Variants of an antibody Fv against a bacterial ANTAR domain-containing protein

The target was an ANTAR domain-containing protein from bacteria: MEIPERRGQAKQEDGDRKPHLTETEDENKRIRRLQIMMNMVTSVLSQEDMSLEEAMELVANAKRAALAMFPDKELAYDLIYKPRLQRLLRERFRLQ

The starting binder was an antibody Fv: VH: QITLKESGPTLVKPTQTLTLTCTFSGFSFSTGGVAMSWIRQPPGKALEWLASIFYNDEKLYNPSLKSRLTVTKDTSKNQVVLTMTNMDPVDTATYYCARISSDDFDYWGQGTLVTVSS VL: DIQMTQSPSSLSTSVGDRVTITCRASQDSGIDLAWYQQKPGKAPKLLIYDASRLNSGVASRFSGSGSGTDFTFTISSLQPEDVATYFCQQLNIDSSTFGQGTKLEIK

A model of the two together, with the target as the first chain:
């Protein structure tokens, strides 16, 4: 029943003080940061007293920050998040 | 009229690779504003999103399955292809292709049942 | 990942009754919510998107509301053709998650 150990197997328990994140774990952290940011942006756009110019700048900065975390996902952002933010702007400022 | 249709094997054996093709018509994939996606549903269970692909080859994968999934496209044939490796009986499900527009799955194919069994 | 919890898991009621189904997201992250209808052997059909917006061609007796983590789907007056399973769903930049469904039947 004994199988020889493979060489090169690594565990994060020797003298290394920082854990190594897998690609999946790093992506999950960036996804959570994006989700938190979008919740904050949505809340600010819905509740804070601000001008249309300020709101538009917030939306532009949100996209910039999202693409800094996911630089290869502009089309996904524009499909998933952009329409929702644009609807919020339209409704908040009664744009016709 | 928008149509989507899945095709591929209905029976695969454990450890084999599944390849499914979605053939679509009635809309432009090359201008953006949509993505093509694969979703599955085990019998009696919830829908599970697998992957999405855009015309510029940008791709999204379910993180829990990413190591087993590949999605590709052939825009000249209006097709999107899903490949899923190392199939297991728990992967038995109806597999759908669907279109995402504006953040929702607005058009779906009829689905194809794939059974994974010896 | 965000998990979607639907309630109830099944519901049996009469033609003409008001039907209410709820969906709770495990966290509020500014994610939009959709509702789908699925009949046996058929693909899901999108009814509601962006929590409250009616998809084109969908009957006005269907509606949705809510924000944050708590969302509600309503059929104002149940019709025989509404017998189906109903799912909520949310989508983010990297993934999508569906609720486990509510099976709706007529007494």
């Amino acid at each position: 029943m004994e199988i020889p150990e493979r060489r090169g197997q690594a565990k994060q328990e020797d003298g290394d003080r920082k854990p190594h994140l897998t690609e999946t774990e790093d992506e999950n952290k960036r996804i959570r940061r994006l989700q938190i940011m979008m919740n904050m942006v949505t809340s600010v756009l819905s509740q804070e007293d601000m001008s249309l110019e300020e709101a538009m700048e917030l939306v532009a900065n949100a996209k910039r920050a999202a693409l800094a975390m996911f630089p290869d996902k502009e089309l996904a952002y524009d499909l998933i998040y952009k329409p929702r933010l644009q609807r919020l702007l339209r409704e908040r400022f009664r744009l016709q | 009229q928008i149509t989507l249709k899945e095709s591929g094997p209905t029976l695969v054996k454990p450890t084999q690779t599944l390849t499914l093709t979605c053939t679509f018509s009635g809309f432009s994939f090359s201008t953006g504003g949509v993505a093509m996606s694969w979703i599955r549903q085990p019998p009696g269970k919830a829908l599970e999103w697998l992957a999405s692909i855009f015309y510029n080859d940008e791709k999204l994968y379910n993180p829990s399955l990413k190591s087993r999934l590949t999605v590709t496209k052939d825009t000249s044939k209006n097709q999107v292809v899903l490949t899923m490796t190392n199939m297991d009986p728990v992967d038995t499900a109806t597999y759908y292709c669907a279109r995402i527009s504006s953040d929702d799955f607005d058009y779906w194919g009829q689905g194809t049942l794939v059974t994974v069994s010896s | 990942d965000i998990q979607m919890t639907q309630s109830p898991s099944s519901l049996s009621t009469s033609v003409g009754d008001r039907v209410t189904i709820t969906c709770r997201a495990s966290q509020d992250s500014g994610i939009d919510l959709a509702w789908y209808q699925q009949k046996p052997g058929k693909a899901p059909k999108l009814l509601i998107y962006d929590a409250s917006r009616l998809n084109s061609g969908v009957a006005s007796r269907f509606s949705g509301s809510g924000s944050g983590t708590d969302f509600t789907f309503t059929i104002s007056s149940l019709q025989p053709e509404d017998v189906a399973t109903y799912f909520c769903q949310q989508l983010n930049i990297d993934s999508s998650t569906f609720g486990q469904g509510t099976k709706l039947e007529i007494k």

Numbering is sequential along each chain. Binder residues carry the prefix VH or VL, and unprefixed residues belong to the target. The site was mostly helical. The second VH loop lay against K73, L75, A76 and L79, and the third VL loop reached a largely hydrophobic patch around I31, L34, F70 and Y77. The other VL loops faced polar and charged residues, including R32, Q35, R84, R87 and E91. All structures were computed, and every effect came from comparing predicted interfaces rather than from measurement.

Each variant was compared with the parent sequence, the best design up to that point. Mutations were carried forward only where stated.

VH E58K seemed to diminish predicted affinity. The glutamate had rested against K73 and L75 and hydrogen-bonded to the backbone of L75 and A76. The variant could not be placed reliably on the target. Lysine cannot accept hydrogen bonds from backbone amides and would add positive charge beside K73, either of which may explain the loss.

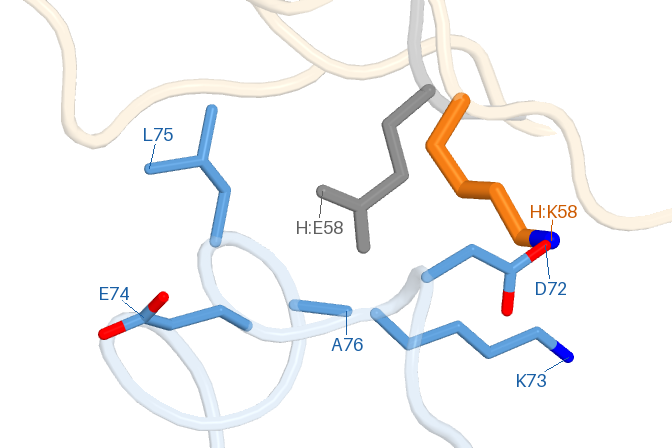
VH E58K laid onto the parent's pose, with the old side chain in gray, the new one in orange and target residues D72 to A76 in blue. Each close-up shows one of several predicted models, with close polar atoms joined by dashes; the description keeps to bonds found in a majority of the models.

The predicted effect of VH S102G + VL D28S + VL R53N was to lower affinity. VH S102 had only grazed L79 and P83, as VL D28 had N39, whereas VL R53 had formed a salt bridge with E91. Removal of that bridge was one possible cause, but the new binding mode was uncertain and the mutations were not separated.

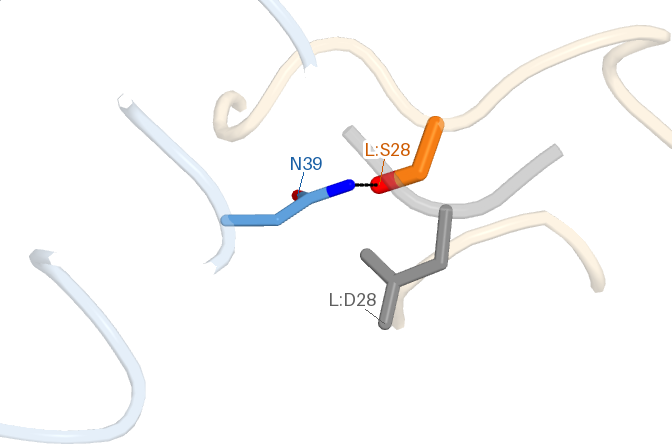
VL D28S beside target N39.

All told, the VH S102Y + VL Q27Y + VL D94R variant was predicted to bind more weakly. VL Q27 had hydrogen-bonded to R32, and VL D94 had paired with K73. No dependable complex emerged. Each new side chain was larger, so crowding may have contributed, as may repulsion between the new arginine and K73.

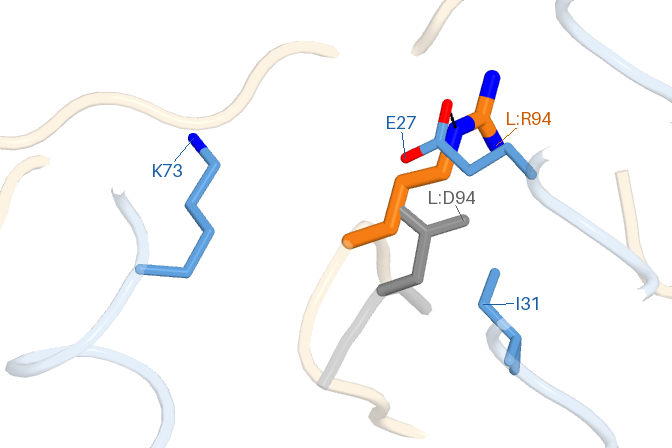
VL D94R with target E27, I31 and K73.

Relative to the parent sequence, VL R53D made the Fv a poorer predicted binder. The arginine had lain against R87, despite their like charges, while bridging to E91. Aspartate might suit R87, but it is much shorter and would repel E91. This reading remained an inference, since the variant's position was unresolved.

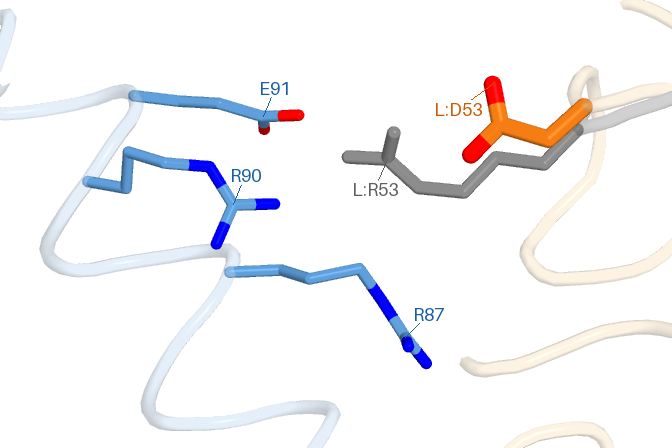
VL R53D laid onto the parent's pose, near target R87, R90 and E91.

In models of the complex, the VH L60K variant bound less favorably than the parent sequence. The leucine had contacted K73 and A76, and no clear pose was found with lysine. A nonpolar side chain can lie along the hydrocarbon part of K73, whereas another positive charge probably repelled it.

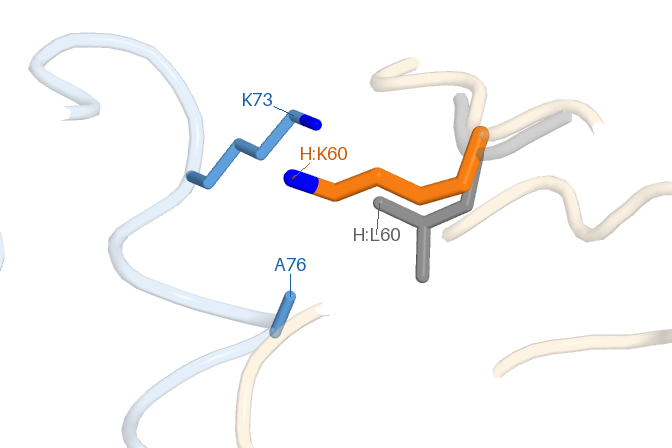
VH L60K laid onto the parent's pose, near target K73 and A76.

In this binder, VL D94T boosted predicted binding. The aspartate had touched I31 and formed a salt bridge with K73, but also sat close to the acidic E27. Threonine gave up the bridge and fitted against E27, I31 and F70. Relief of repulsion and added nonpolar contact apparently outweighed both that loss and the parting of VH L60 from A76. This variant became the parent sequence.

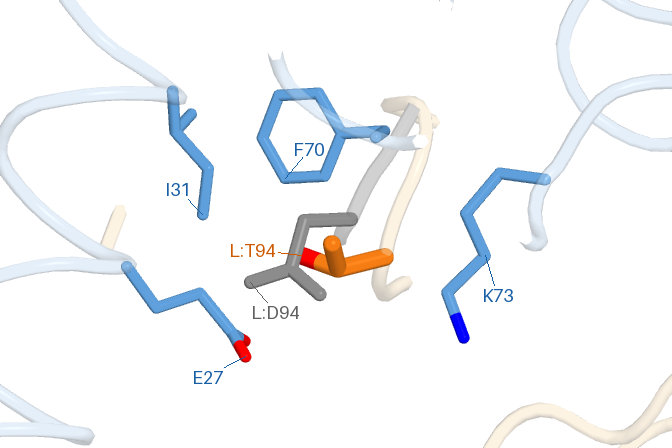
VL D94T with target E27, I31, F70 and K73.

VH A35V + VL S29I + VL I93P seemed to diminish predicted affinity sharply, leaving no reliable pose. VH A35 had scarcely reached L79, and VL S29 had contacted Q35, but VL I93 had nestled among L34, F70, K73, A76, Y77 and Y81. Proline would fill less of that space and constrain the loop, making it a plausible but unproven cause.

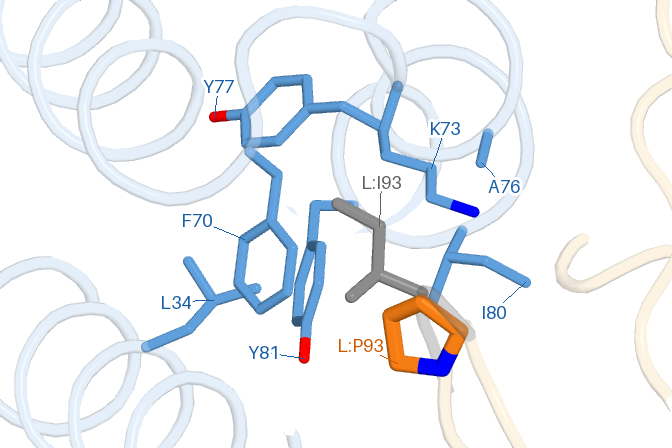
VL I93P among target L34, F70, K73, Y77 and Y81.

The computed result of VH E58Q + VH I100R + VL I93P was much lower affinity. Besides placing proline in the hydrophobic patch, the variant neutralized the glutamate that bound the backbone of L75 and A76, and put a charge where VH I100 had met L79. Without a trustworthy structure, the loss could not be apportioned.

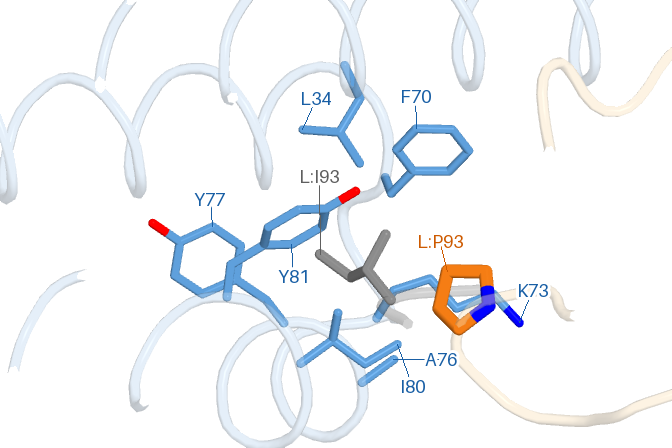
VL I93P with target L34, F70, A76, Y77, I80 and Y81.

Overall, the VH E58I + VL R53V + VL L91M variant was predicted to bind far more weakly. Its contacts could not be determined, but isoleucine cannot reproduce the hydrogen bonds of VH E58 to the target backbone. The other mutations replaced side chains that had rested on R87 and I80, respectively, and may also have contributed.

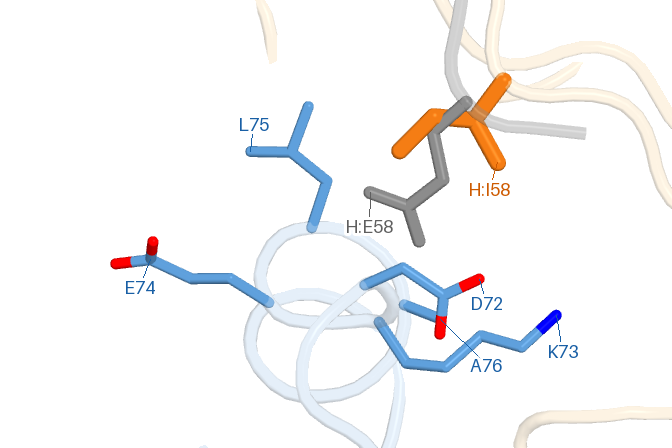
VH E58I beside target residues D72 to A76.

Compared with the parent sequence, VL S29I made the Fv a far better predicted binder. The serine had lain against Q35, which the isoleucine only brushed. Nearby, VL D32 gained contact with R84, while the backbone of VL G30 lost its hydrogen bond to that residue. These changes did not explain so large a gain. The mutation was carried forward, and its result suggested that the earlier loss in combination arose from VH A35V or VL I93P.

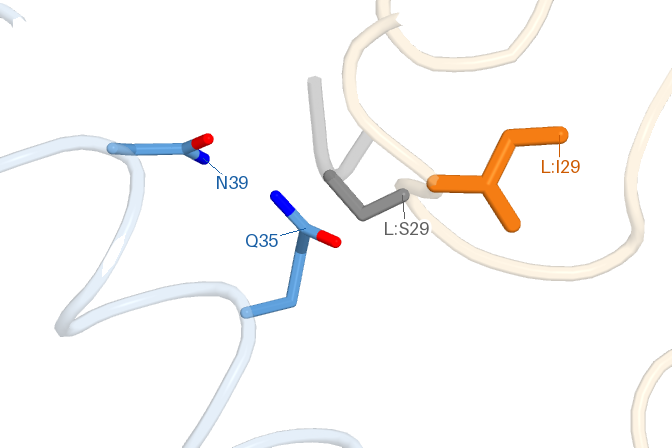
VL S29I with target Q35 and N39.

In the modelled complex, the VH F54Y + VH S101Y + VL T94I variant bound less favorably than the parent sequence. VH Y54 still met L75, A76 and L79, and VL I94 still met E27, I31 and F70. VH Y101 made no consistent contact where serine had skimmed L79. Elsewhere, R84 lost its contact with VL D32 and its salt bridge with VL D50, suggesting an indirect effect that could not be traced to one mutation.

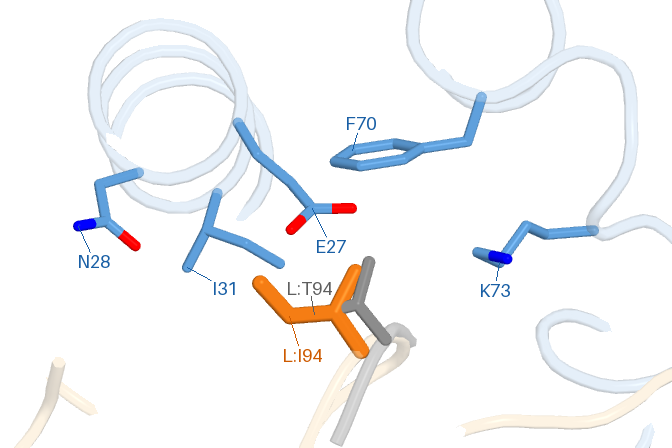
VL T94I with target E27, N28, I31, F70 and K73.

In this Fv, VH F54D greatly reduced predicted binding. The phenylalanine ring had covered L75, A76 and L79, and the variant had no well-defined pose. A short, charged side chain was probably a poor match for this nonpolar surface, covering less of it and being costly to remove from water.

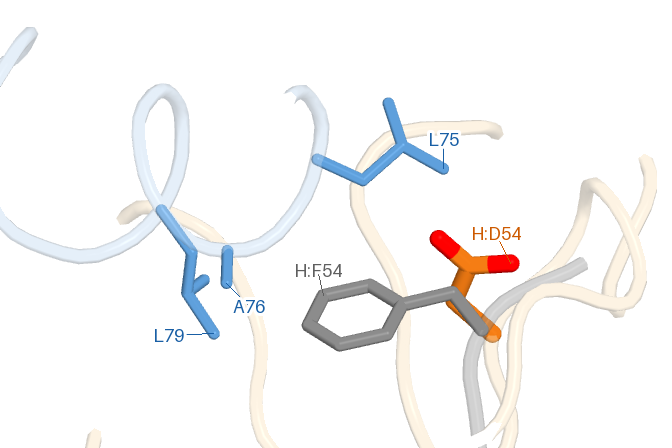
VH F54D laid onto the parent's pose, near target L75, A76 and L79.

VH G33T + VH S102R + VL I93E appeared to diminish predicted affinity severely. VH G33 had been at the fringe of L79, VH S102 had contacted P83, and VL I93 had occupied the patch around L34, F70 and Y77. Burying glutamate there was a likely penalty, although the complex was uncertain and the VH mutations could not be excluded.

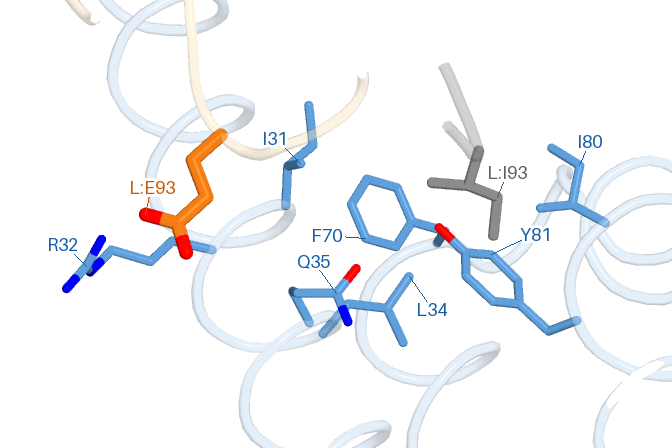
VL I93E laid onto the parent's pose, near target I31, L34, F70, I80 and Y81.

The effect of VL G30S was to lower computed affinity. Glycine had made only marginal contact with Q35 and N39, whereas serine sat against N39, so the contacts did not account for the decline. The loop may have favored a backbone conformation more accessible to glycine.

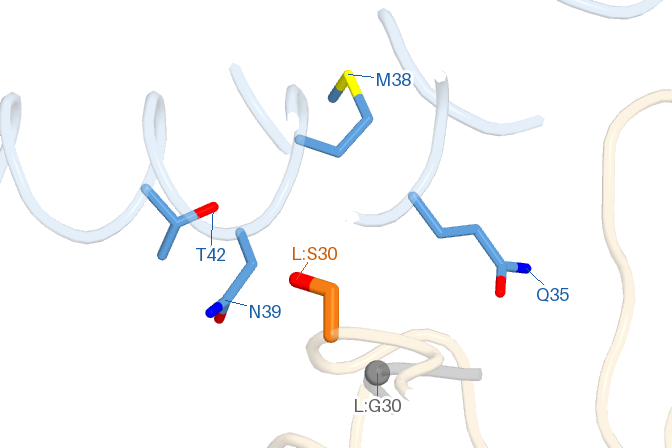
VL G30S with target Q35, M38, N39 and T42.

Taken as a whole, the VH G33D + VH S102N + VL S96W variant was predicted to bind more strongly. VH D33, like the glycine, hardly reached L79. VH N102 kept the contact with P83 and extended to L79, and VL W96 also met L79, where serine had made no stable target contact. The backbone of VH K59 gained a hydrogen bond to K73, and VH L60 returned to A76. Contacts were lost between VH I100 and L79, VL D32 and R84, and VL I93 and Y81. Better enclosure of L79 may explain the gain, but no mutation was isolated. All three entered the parent sequence.

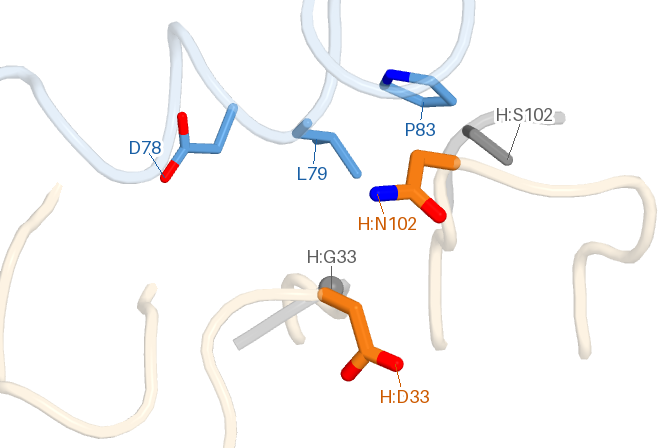
VH S102N and VH G33D with target D78, L79 and P83.

Against this parent sequence, VL Q27E gave a poorer predicted binder. Glutamine had lain along R32, but glutamate made no lasting contact despite its complementary charge. The interface also shifted elsewhere: VH D103 gained bonds to L79 and R84, while VH E58 lost a hydrogen bond to the E74 backbone and VH N102 left L79. An opposite charge near R32 was apparently not enough to form a salt bridge.

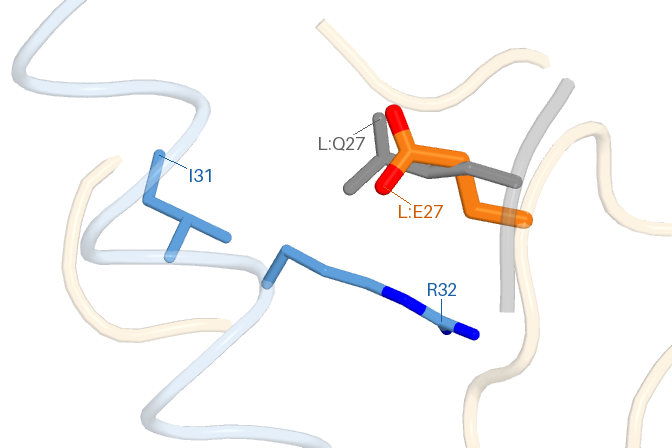
VL Q27E with target I31 and R32.

In simulations, the VL Y49I + VL I93E + VL T94K variant bound much less favorably than the parent sequence and could not be positioned with confidence. VL Y49 had made only glancing contact with R87. The other mutations put charges where VL I93 and VL T94 had together covered I31, L34, F70 and Y77, which probably disrupted the hydrophobic fit, though their separate effects were unknown.

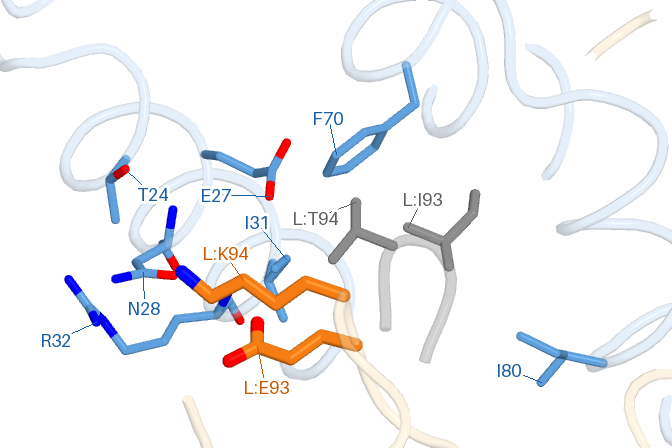
VL I93E and VL T94K laid onto the parent's pose, near target E27, I31, F70 and I80.

In this binder, VL D32K did not appreciably alter predicted binding. Aspartate had formed a hydrogen bond with Y81 and a salt bridge with R84, whereas lysine lay against I80. The bridges from VL D50 to R84 and VL R53 to E91 also disappeared, as did the contact of VH N102 with L79. New contacts of VH I100 with L79, VL D1 with N28 and VL D28 with Q35 may have compensated. The parent sequence was retained.

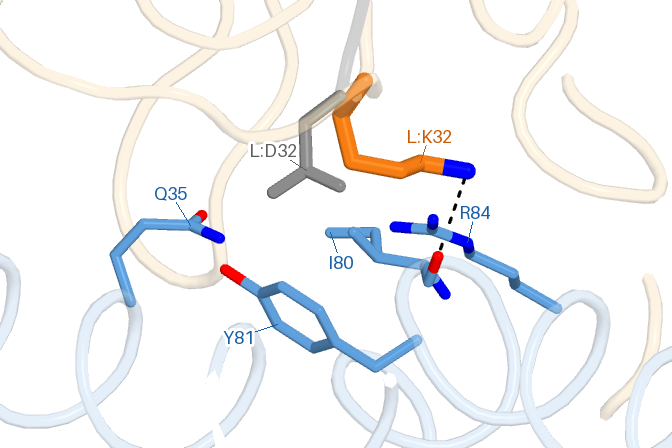
VL D32K with target Q35, I80, Y81 and R84.

The best design carried VH G33D + VH S102N + VL S29I + VL D94T + VL S96W. It was predicted to bind far better than the starting Fv, and its interface was modelled with confidence.

Its sequence was: VH: QITLKESGPTLVKPTQTLTLTCTFSGFSFSTGDVAMSWIRQPPGKALEWLASIFYNDEKLYNPSLKSRLTVTKDTSKNQVVLTMTNMDPVDTATYYCARISNDDFDYWGQGTLVTVSS VL: DIQMTQSPSSLSTSVGDRVTITCRASQDIGIDLAWYQQKPGKAPKLLIYDASRLNSGVASRFSGSGSGTDFTFTISSLQPEDVATYFCQQLNITSWTFGQGTKLEIK

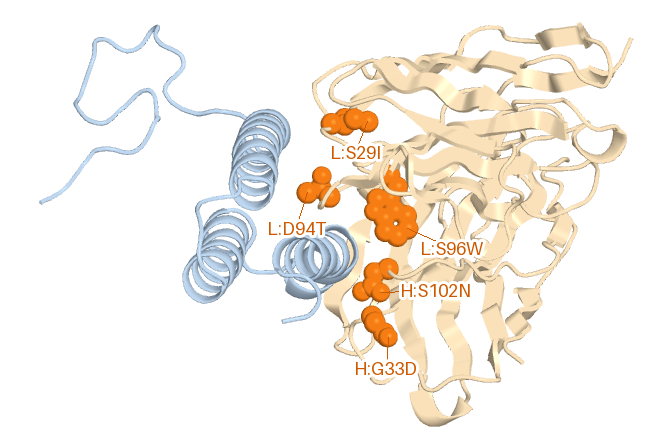
The final complex, with the target in pale blue, the binder in pale orange and the side chains that differ from the start as orange spheres.

The predictions favored a binder that covered two nonpolar areas of the target. At L75, A76 and L79, they favored an aromatic ring at VH F54, supported by VH N102 and VL W96, whose benefit was seen only jointly with VH G33D. Around I31, L34, F70 and Y77, they favored hydrophobic VL I93 beside small, neutral VL T94. Near K73, the preferred residues were VH E58, accepting hydrogen bonds from the target backbone, and nonpolar VH L60. The first VL loop did best with neutral VL Q27, glycine at VL 30 and especially VL I29, whose advantage was not explained by direct contact. At the charged edge, VL R53 was preferred to aspartate, although VL D32 tolerated charge reversal, so not every salt bridge appeared necessary.

The clearest changes to avoid, according to the predictions, were lysine at VH 58 or VH 60, acidic residues at VH 54, VL 27 or VL 53, and serine at VL 30. Proline or glutamate at VL 93 accompanied a large predicted loss each time, although neither was tested alone.